# Reading a nanobody's interface with a Rieske protein

The target is a bacterial Rieske domain-containing protein.

Target sequence: MPEFVKVARTDDIPAGQARMVEVNGKEIALFNVGGSLHAIDNTCTHVGGPLCEGEIEGVEVTCPWHGAVFDVTTGQVLGPPAGQGVSRYNVRVDGLDIEVEV

Starting nanobody, numbered sequentially along the chain: QVQLQESGGGLVQAGGSLRLSCKASGITSRIKTMTWYRQAPGKERELVALITRRGIIYTVDSVKGRFTISRDNVQNTVYLEMNNLKPEDTAVYYCNAWIRGSYEEYWGQGTQVTVSS

This is the structural model for those sequences.
Amino acid sequence: MPEFVKVARTDDIPAGQARMVEVNGKEIALFNVGGSLHAIDNTCTHVGGPLCEGEIEGVEVTCPWHGAVFDVTTGQVLGPPAGQGVSRYNVRVDGLDIEVEV
Amino acid sequence: QVQLQESGGGLVQAGGSLRLSCKASGITSRIKTMTWYRQAPGKERELVALITRRGIIYTVDSVKGRFTISRDNVQNTVYLEMNNLKPEDTAVYYCNAWIRGSYEEYWGQGTQVTVSS
């Protein structure tokens, strides 16, 4: 059954930044967009580039390898060369802990 | 608003070269990614190459080594240098722009490239 898992602390991810966390063997990218935390798969659906290392503009992250664009709030693909979105995960903050539902 | 105008298409013999241009006008400072697509008769529109505002380049395998995308930020123009052209490169080539901070994209009208054998 899905459950929330502690993955980071709130001060680990300042606004405008992202961090990869690993949960049950999955690489999940956490994005802090204006104080709101969002979680999507870290692996770009094109050829596997690390989304947590991509440029963040608003809710958009650009994969650093070939420029695919994803919406970090929904996981939707927004620009080529990726053709499929990534999975999105629910995130909550409990005190100073960031938790992701997996 | 962004407007895109392609130019440089035409008829060329196999093995020949063409340079396509895509001039952007309007609020061009918001463009994140410029992309060339092409569509052959009866086929789906397909990605050819892209260049991001920060200079990330991607070129599809079928034209890699033959086509080169580049950008002139002063002229707000993106180029597609096409070398060693083949009949299968025959298509309408479209320029596309993705806008930073929104889900907006803009398309040019297209320019015809015809490669004769």
């Amino acid at each position: 059954m899905p459950e929330f898992v502690k993955v980071a602390r709130t001060d680990d991810i300042p606004a405008g930044q992202a961090r990869m966390v690993e949960v049950n063997g999955k690489e999940i990218a956490l994005f802090n967009v204006g104080g709101s935390l969002h979680a999507i798969d870290n692996t770009c659906t094109h050829v596997g580039g690390p989304l947590c290392e991509g440029e963040i503009e608003g809710v958009e992250v650009t994969c650093p390898w070939h420029g695919a664009v994803f919406d970090v709030t929904t996981g939707q693909v927004l620009g080529p060369p990726a053709g499929q979105g990534v999975s999105r995960y629910n995130v909550r903050v409990d005190g100073l802990d960031i938790e992701v539902e997996v | 608003q962004v407007q895109l105008q392609e130019s440089g298409g035409g008829l060329v013999q196999a093995g020949g070269s063409l340079r396509l241009s895509c001039k952007a006008s309007g609020i061009t400072s918001r463009i994140k990614t410029m992309t060339w697509y092409r569509q052959a008769p009866g086929k789906e529109r397909e990605l050819v190459a892209l260049i991001t505002r920060r200079g990330i380049i991607y070129t599809v395998d079928s034209v890699k080594g033959r086509f080169t995308i580049s950008r002139d930020n002063v002229q707000n123009t993106v180029y597609l240098e096409m070398n060693n052209l083949k009949p299968e490169d025959t298509a309408v080539y479209y320029c596309n722009a993705w806008i930073r901070g929104s889900y907006e994209e803009y398309w040019g009208q297209g320019t015809q490239v015809t490669v004769s054998s």

Every structure and binding verdict here comes from computation rather than from experiment.

## CDR2 and CDR3 across the target's face

The first round combines R53→N and I56→L in the binder's CDR2 with W98→F and Y103→E in CDR3. R53 forms a salt bridge with target E57, I56 rests on H66 and G67, W98 covers L78 and G79, and Y103 lies against L78 while hydrogen-bonding to D71. Is the variant predicted to be affinity-enhancing, affinity-reducing or neutral?

Affinity-reducing, and no reliable complex emerges. Removing a positive charge and adding a negative one probably suits this acidic surface poorly, but no single mutation can be blamed.

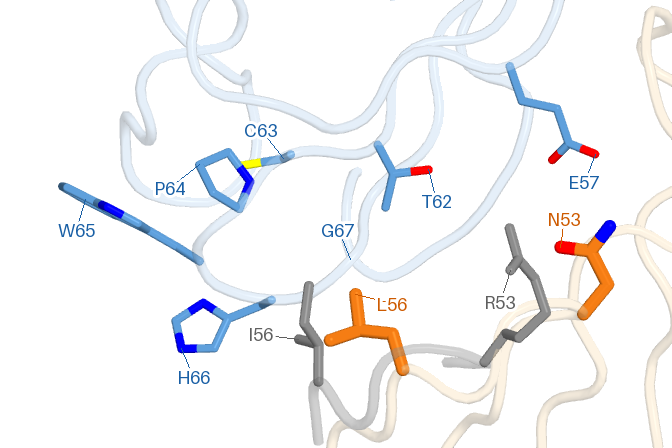
I56→L and R53→N near target E57 and T62 through G67, with old side chains gray, new ones orange and target residues blue. Only one of the repeated predictions is pictured each time, with dashes for its possible hydrogen bonds; the text counts only contacts that most of the models share.

Binder L50, in CDR2, leans on target P80. Gain, loss or no change from L50→T?

A predicted gain, making this the incumbent, the best design so far. Threonine still meets P80, and binder T52 now reaches target G67. The shorter side chain may let CDR2 settle closer.

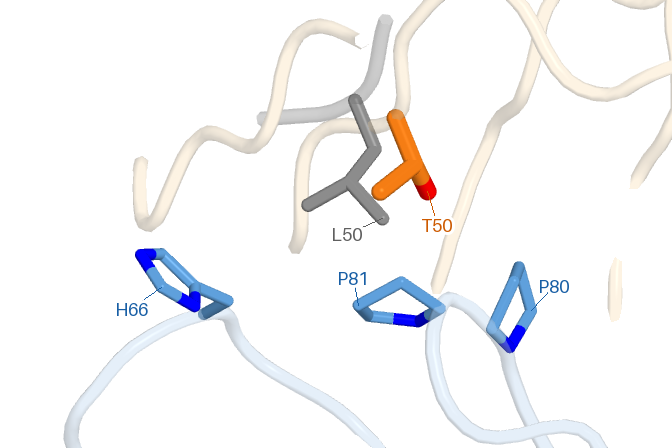
L50→T beside target H66, P80 and P81.

Next come R53→L, I56→V, R100→F and Y103→L. In the incumbent, R53 has no steady partner, I56 touches target H66 and G67, R100 grazes E57 and E60, and Y103 engages D71, Q76 and L78. Does the set bring stronger predicted binding?

No, it weakens. V56 keeps only H66, L103 keeps only L78, F100 lies against E57, and L53 finds no partner. Thinner packing and less positive charge are both plausible causes.

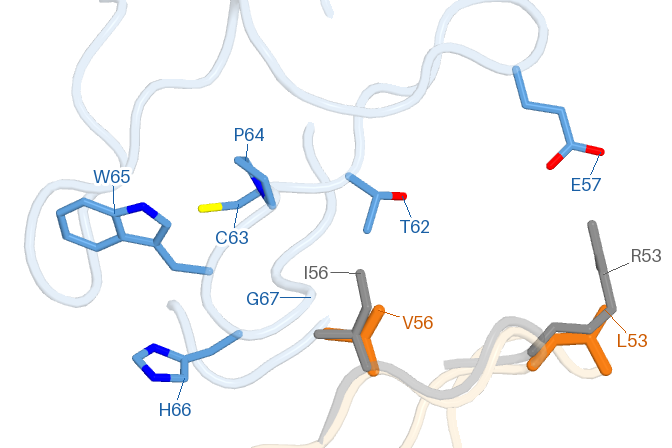
I56→V and R53→L near target E57 and T62 through G67.

Binder R54, in CDR2, lies along target E55 and forms a salt bridge with it. In which direction does R54→F shift predicted affinity?

Upward, and the mutation is kept. Phenylalanine still lies on E55. Binder K32 gives up its salt bridge to E57 but gains packing and a backbone hydrogen bond at target L78, while Y103 settles against D71. An exposed salt bridge can be worth little, so a ring covering the glutamate's carbon chain may serve better.

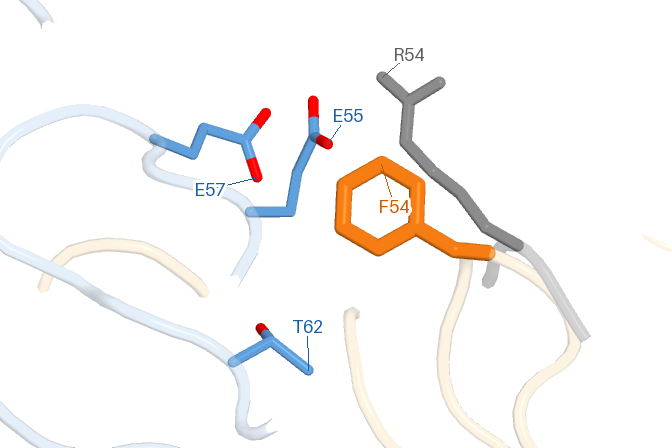
R54→F with target E55, E57 and T62.

Now take M34→V, T50→L, Y103→R and E104→D. Binder M34, in CDR1, and E104, in CDR3, make no steady target contact. T50 touches target P80, and Y103 hydrogen-bonds to D71 and T74 while lying against D71, Q76 and L78. Should the binder stick better?

Yes, predicted binding improves, and all four carry forward. The restored L50 spans P80 and P81, and R103 hydrogen-bonds to Q76 and rests on L78. Binder K32 adds target V69 and I56 adds P64, while V34 and D104 stay out of contact. Fuller nonpolar packing or the added charge may help, but the credit cannot be divided. Threonine's earlier success at 50 may have depended on its surroundings.

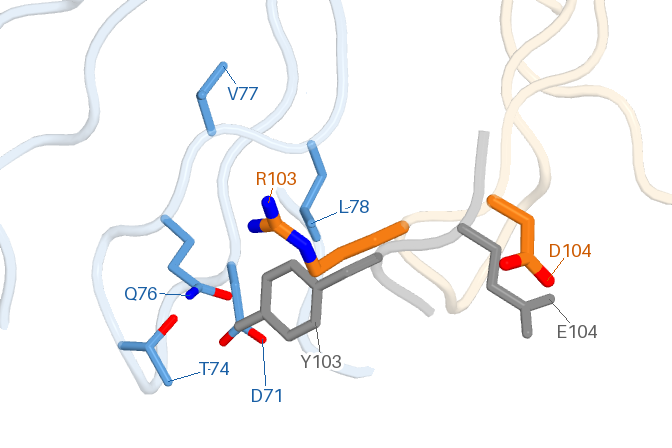
Y103→R and E104→D near target D71, T74, Q76 and L78.

## The proline pair and the L78 edge

Binder L50 covers target P80 and P81, and I56 fits against P64, H66 and G67. How would you classify L50→D with I56→T: enhancing, reducing or neutral?

Strongly affinity-reducing in the prediction, with no dependable docked structure. Both mutations put polar groups at nonpolar contacts, and a carboxylate is probably costly to bury against proline rings.

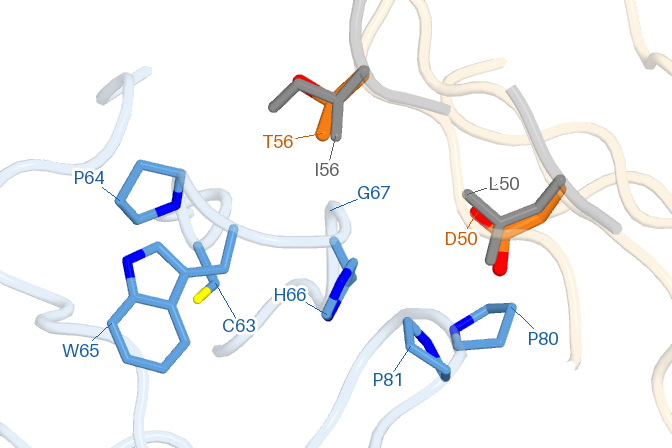
I56→T and L50→D near target P64, H66, G67, P80 and P81.

Binder I57 has no steady partner, while R103 hydrogen-bonds to target Q76 and rests on L78. Gain, loss or no change from I57→L with R103→P?

No predicted change, so the incumbent stays. L57 makes no steady contact either, and P103 only brushes Q76 and L78. The arginine's contacts appear dispensable.

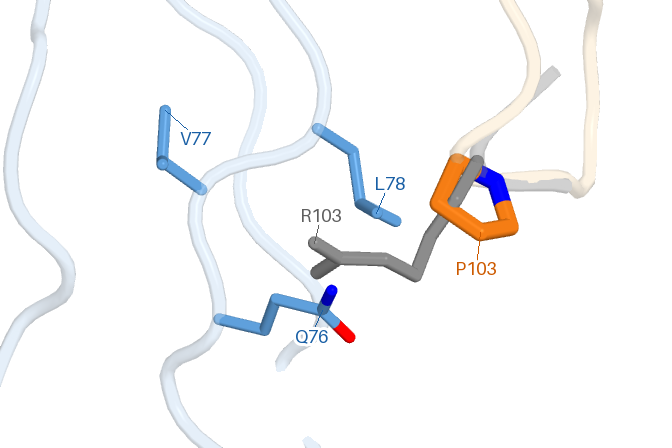
R103→P beside target Q76, V77 and L78.

Return to binder L50, on target P80 and P81. Aromatic rings often stack well on proline, so does L50→Y bring stronger predicted binding than the incumbent's?

No, binding is expected to weaken sharply, and the binder cannot be placed with confidence. Since leucine and threonine both fit here, tyrosine is probably too large.

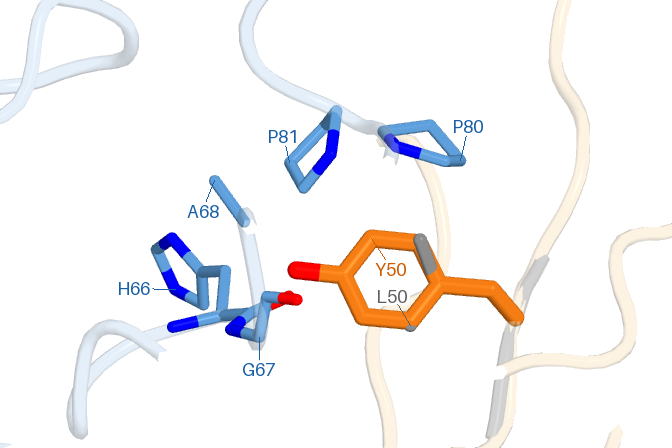
L50→Y, laid onto the earlier design's pose, near target H66, G67, A68, P80 and P81.

What about R103→P alone, replacing the binder arginine that meets target Q76 and L78? Which way does predicted affinity move?

Neither way, and the incumbent stands. Proline again just skims both residues. With the mutation isolated, we can infer that the Q76 hydrogen bond adds little, perhaps because water can replace it.

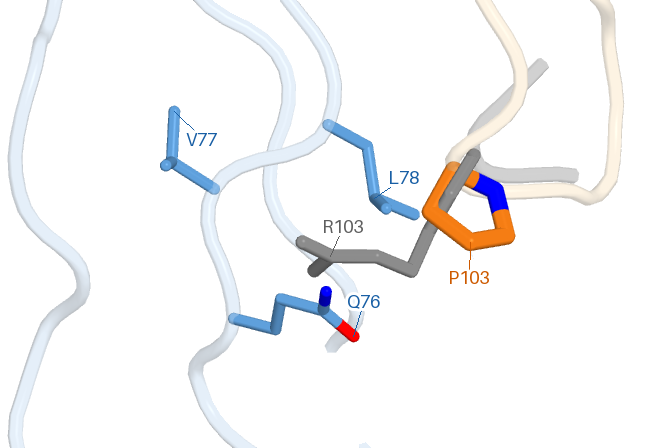
R103→P with target Q76, V77 and L78.

## The acidic strands and neighbouring loops

Consider R53→L, F54→L, G101→A and S102→R. Binder R53 now forms a salt bridge with target E57, and F54 covers E55, E57 and T62. In CDR3, the G101 backbone hydrogen-bonds to E60, and S102 lightly touches E60 and L78. Would you expect a better grip?

No, predicted binding is much worse, and no trustworthy arrangement is found. The set removes a charge partner, a ring and a glycine that may let the loop turn toward E60. Any of these could matter.

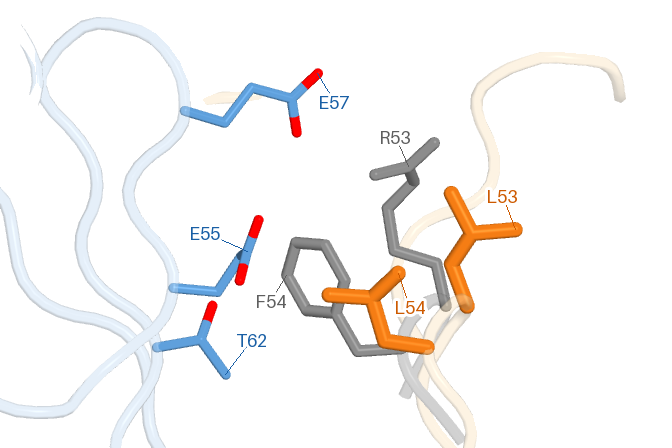
F54→L and R53→L near target E55, E57 and T62.

The next round pairs I99→L, at a CDR3 position without steady target contact, with R103→P, at the position facing target Q76 and L78. Enhancing, reducing or neutral?

Neutral, by prediction, and neither is kept. L99 stays off the target and P103 makes the same faint contacts as before. Position 99 apparently tolerates a similar hydrophobic side chain.

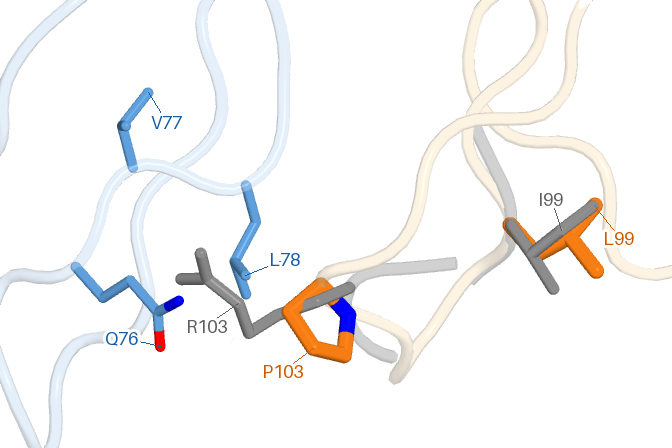
R103→P and I99→L, with target Q76, V77 and L78.

Binder I56 nestles against target P64, H66 and G67. Gain, loss or no change from I56→H?

A large predicted loss. Histidine keeps P64 and G67 but loses target H66, and new packing between binder R100 and target E57 does not compensate. A flat, polar ring probably fits this loop less well than isoleucine's branched hydrocarbon.

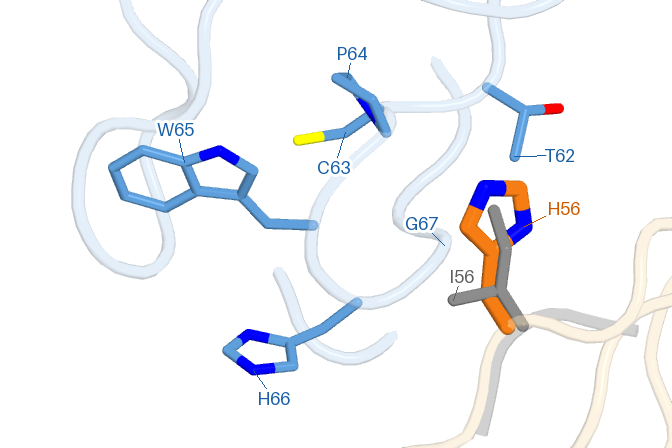
I56→H against target T62 through G67.

In CDR3, binder S102 only grazes target E60 and L78, and E105 has no steady partner. Do S102→T and E105→Q bring stronger predicted binding?

Yes, they do, and both join the incumbent. The contacts do not explain why: T102 still grazes the same residues and Q105 has no partner, while binder L47 loses target P80 and R103 loses its hydrogen bond to Q76. Shedding a negative charge near an acidic target may help, as might a steadier loop.

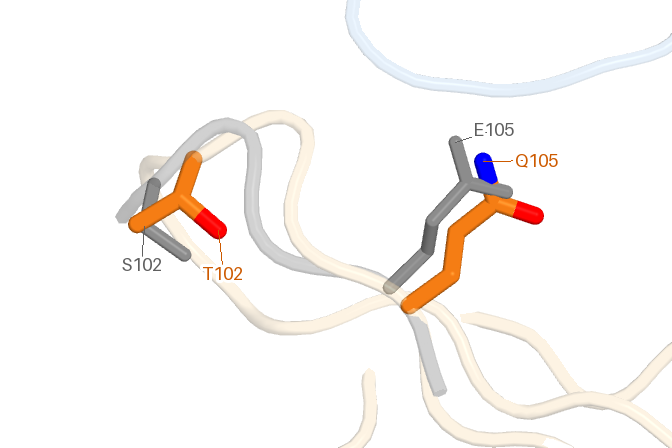
S102→T and E105→Q, with no target residue close enough to be drawn.

## From the histidines to the glutamates

Binder K32, in CDR1, forms a salt bridge with target E60, lies against E60 and V69, and hydrogen-bonds to the L78 backbone. Y58, in CDR2, sits against H46, H66 and P81. Where do K32→N and Y58→D send predicted affinity?

Steeply downward, with no credible complex. Asparagine lacks lysine's reach and charge, and aspartate cannot replace a broad ring. Either loss might be enough.

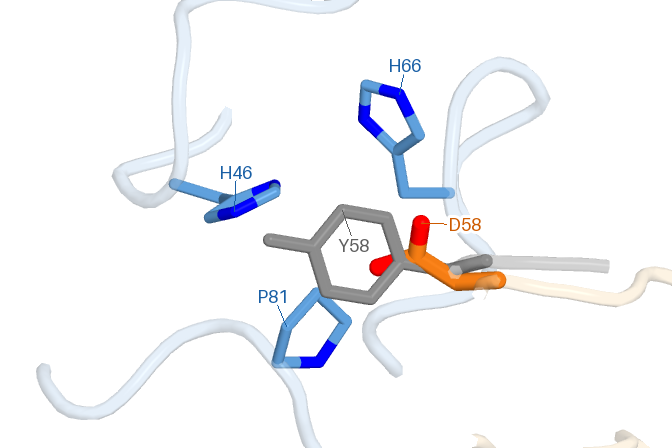
Y58→D beside target H46, H66 and P81.

Binder R53 holds a salt bridge to target E57. Given the result for an aromatic residue next door, should R53→Y make the binder stick better?

No, predicted binding becomes far worse. Tyrosine finds no steady partner. Binder K32 pairs with E57 and R103 with D71, but K32 loses the L78 backbone, T52 loses G67 and F54 loses T62. The arginine probably helps hold CDR2 in register, and salt bridges elsewhere do not make up for it.

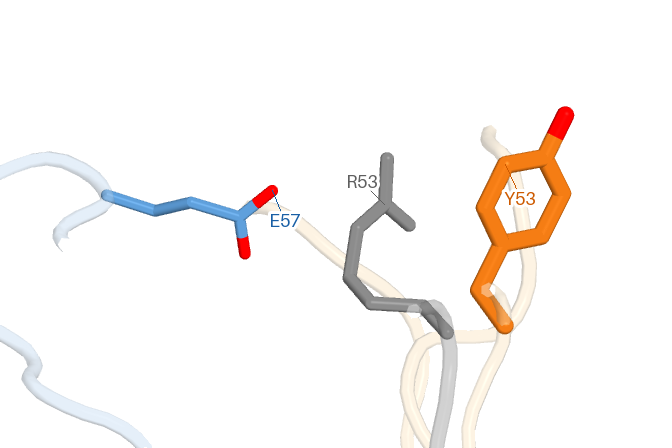
R53→Y near target E57.

Binder T52 sits against target G67. Is T52→K, which adds a positive charge, enhancing, reducing or neutral?

Predicted to be severely affinity-reducing, and the docking becomes unreliable. Glycine allows a close approach to the target's backbone, which likely leaves no room for a long, charged side chain.

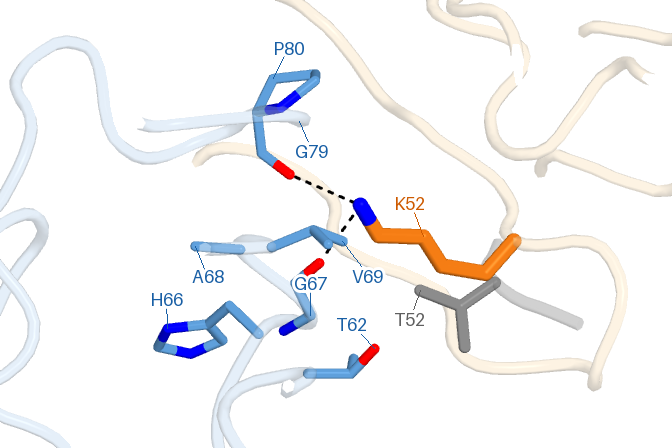
T52→K among target T62, H66, G67, V69, G79 and P80.

Now combine L50→D, F54→N, I57→Y and R100→Q. Binder L50 covers target P80 and P81, F54 covers E55 and T62, I57 brushes H66, and R100 forms a salt bridge with E57. Gain, loss or no change?

A heavy predicted loss. D50 keeps only P80, N54 and Q100 hydrogen-bond to E55 and E57 respectively, and Y57 skims W65 and H66. Binder T33 and T35 reach P80 and K32 pairs with E57, but K32 loses the L78 backbone, I56 loses P64 and R103 loses L78. The new hydrogen bonds seem poor substitutes for packing and charge.

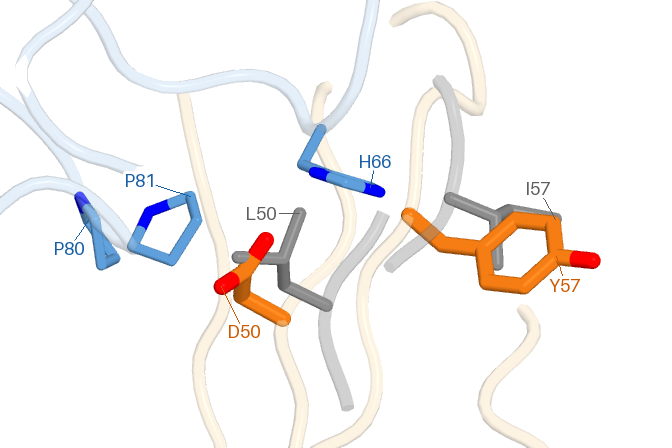
L50→D and I57→Y near target H66, P80 and P81.

Take R53→S, F54→A, R100→F and G101→D. Both binder arginines form salt bridges with target E57, F54 rests on E55 and T62, and the G101 backbone bonds to E60. Is predicted binding stronger than the incumbent's?

No, it is much weaker. S53 and D101 have no steady partners, A54 hardly reaches E55, and F100 lies against E57. Binder K32 again trades the L78 backbone for E57, L47 shifts from P81 to P80, W98 adds V69, and T52 loses G67. Removing two arginines and adding an aspartate beside glutamates is probably unfavorable, as is losing the ring.

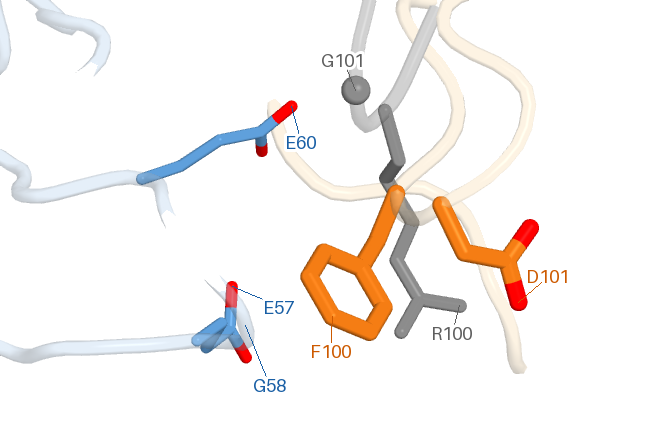
R100→F and G101→D near target E57, G58 and E60.

## What the target wants

The best design carries M34→V, R54→F, S102→T, Y103→R, E104→D and E105→Q, with leucine back at 50. It is predicted to bind far better than the start, through a confidently modelled interface.

Final sequence: QVQLQESGGGLVQAGGSLRLSCKASGITSRIKTVTWYRQAPGKERELVALITRFGIIYTVDSVKGRFTISRDNVQNTVYLEMNNLKPEDTAVYYCNAWIRGTRDQYWGQGTQVTVSS

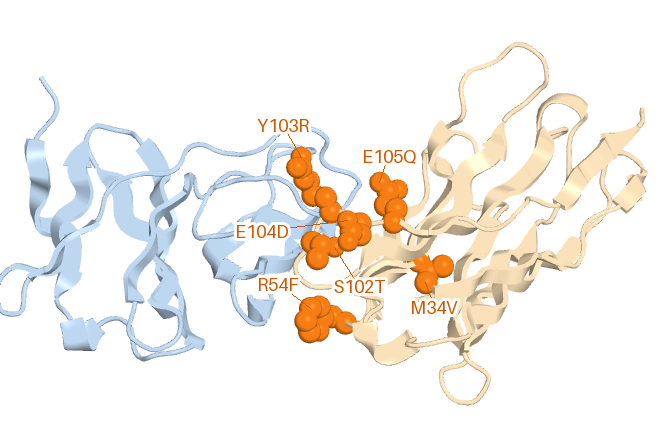
The whole final complex, with the target pale blue, the binder pale orange and side chains that differ from the start as orange spheres.

The predictions favor closely fitted side chains over the target's loops. Binder L50 and framework L47 meet the P80–P81 pair, a small T52 approaches G67, and I56 fits P64, H66 and G67. The ring of Y58 lies against H46, H66 and P81, and W98 covers L78 through P80, although these two were only changed alongside other residues.

Along the acidic strands, the predictions favor positive charge from binder R53 and R100 at E57, and from K32 at E60, with K32 also reaching the L78 backbone. G101 offers its own backbone to E60. Only R53 among these was tested alone. Not every glutamate needs a charged partner, since phenylalanine at 54 does better than arginine against E55. Position 103 accepts proline, and 57 and 99 accept leucine.

The predictions argue against tyrosine at 50 or 53, lysine at 52 and histidine at 56. Less directly, they argue against new acidic residues at the interface and against trading fitted nonpolar surface for small polar groups.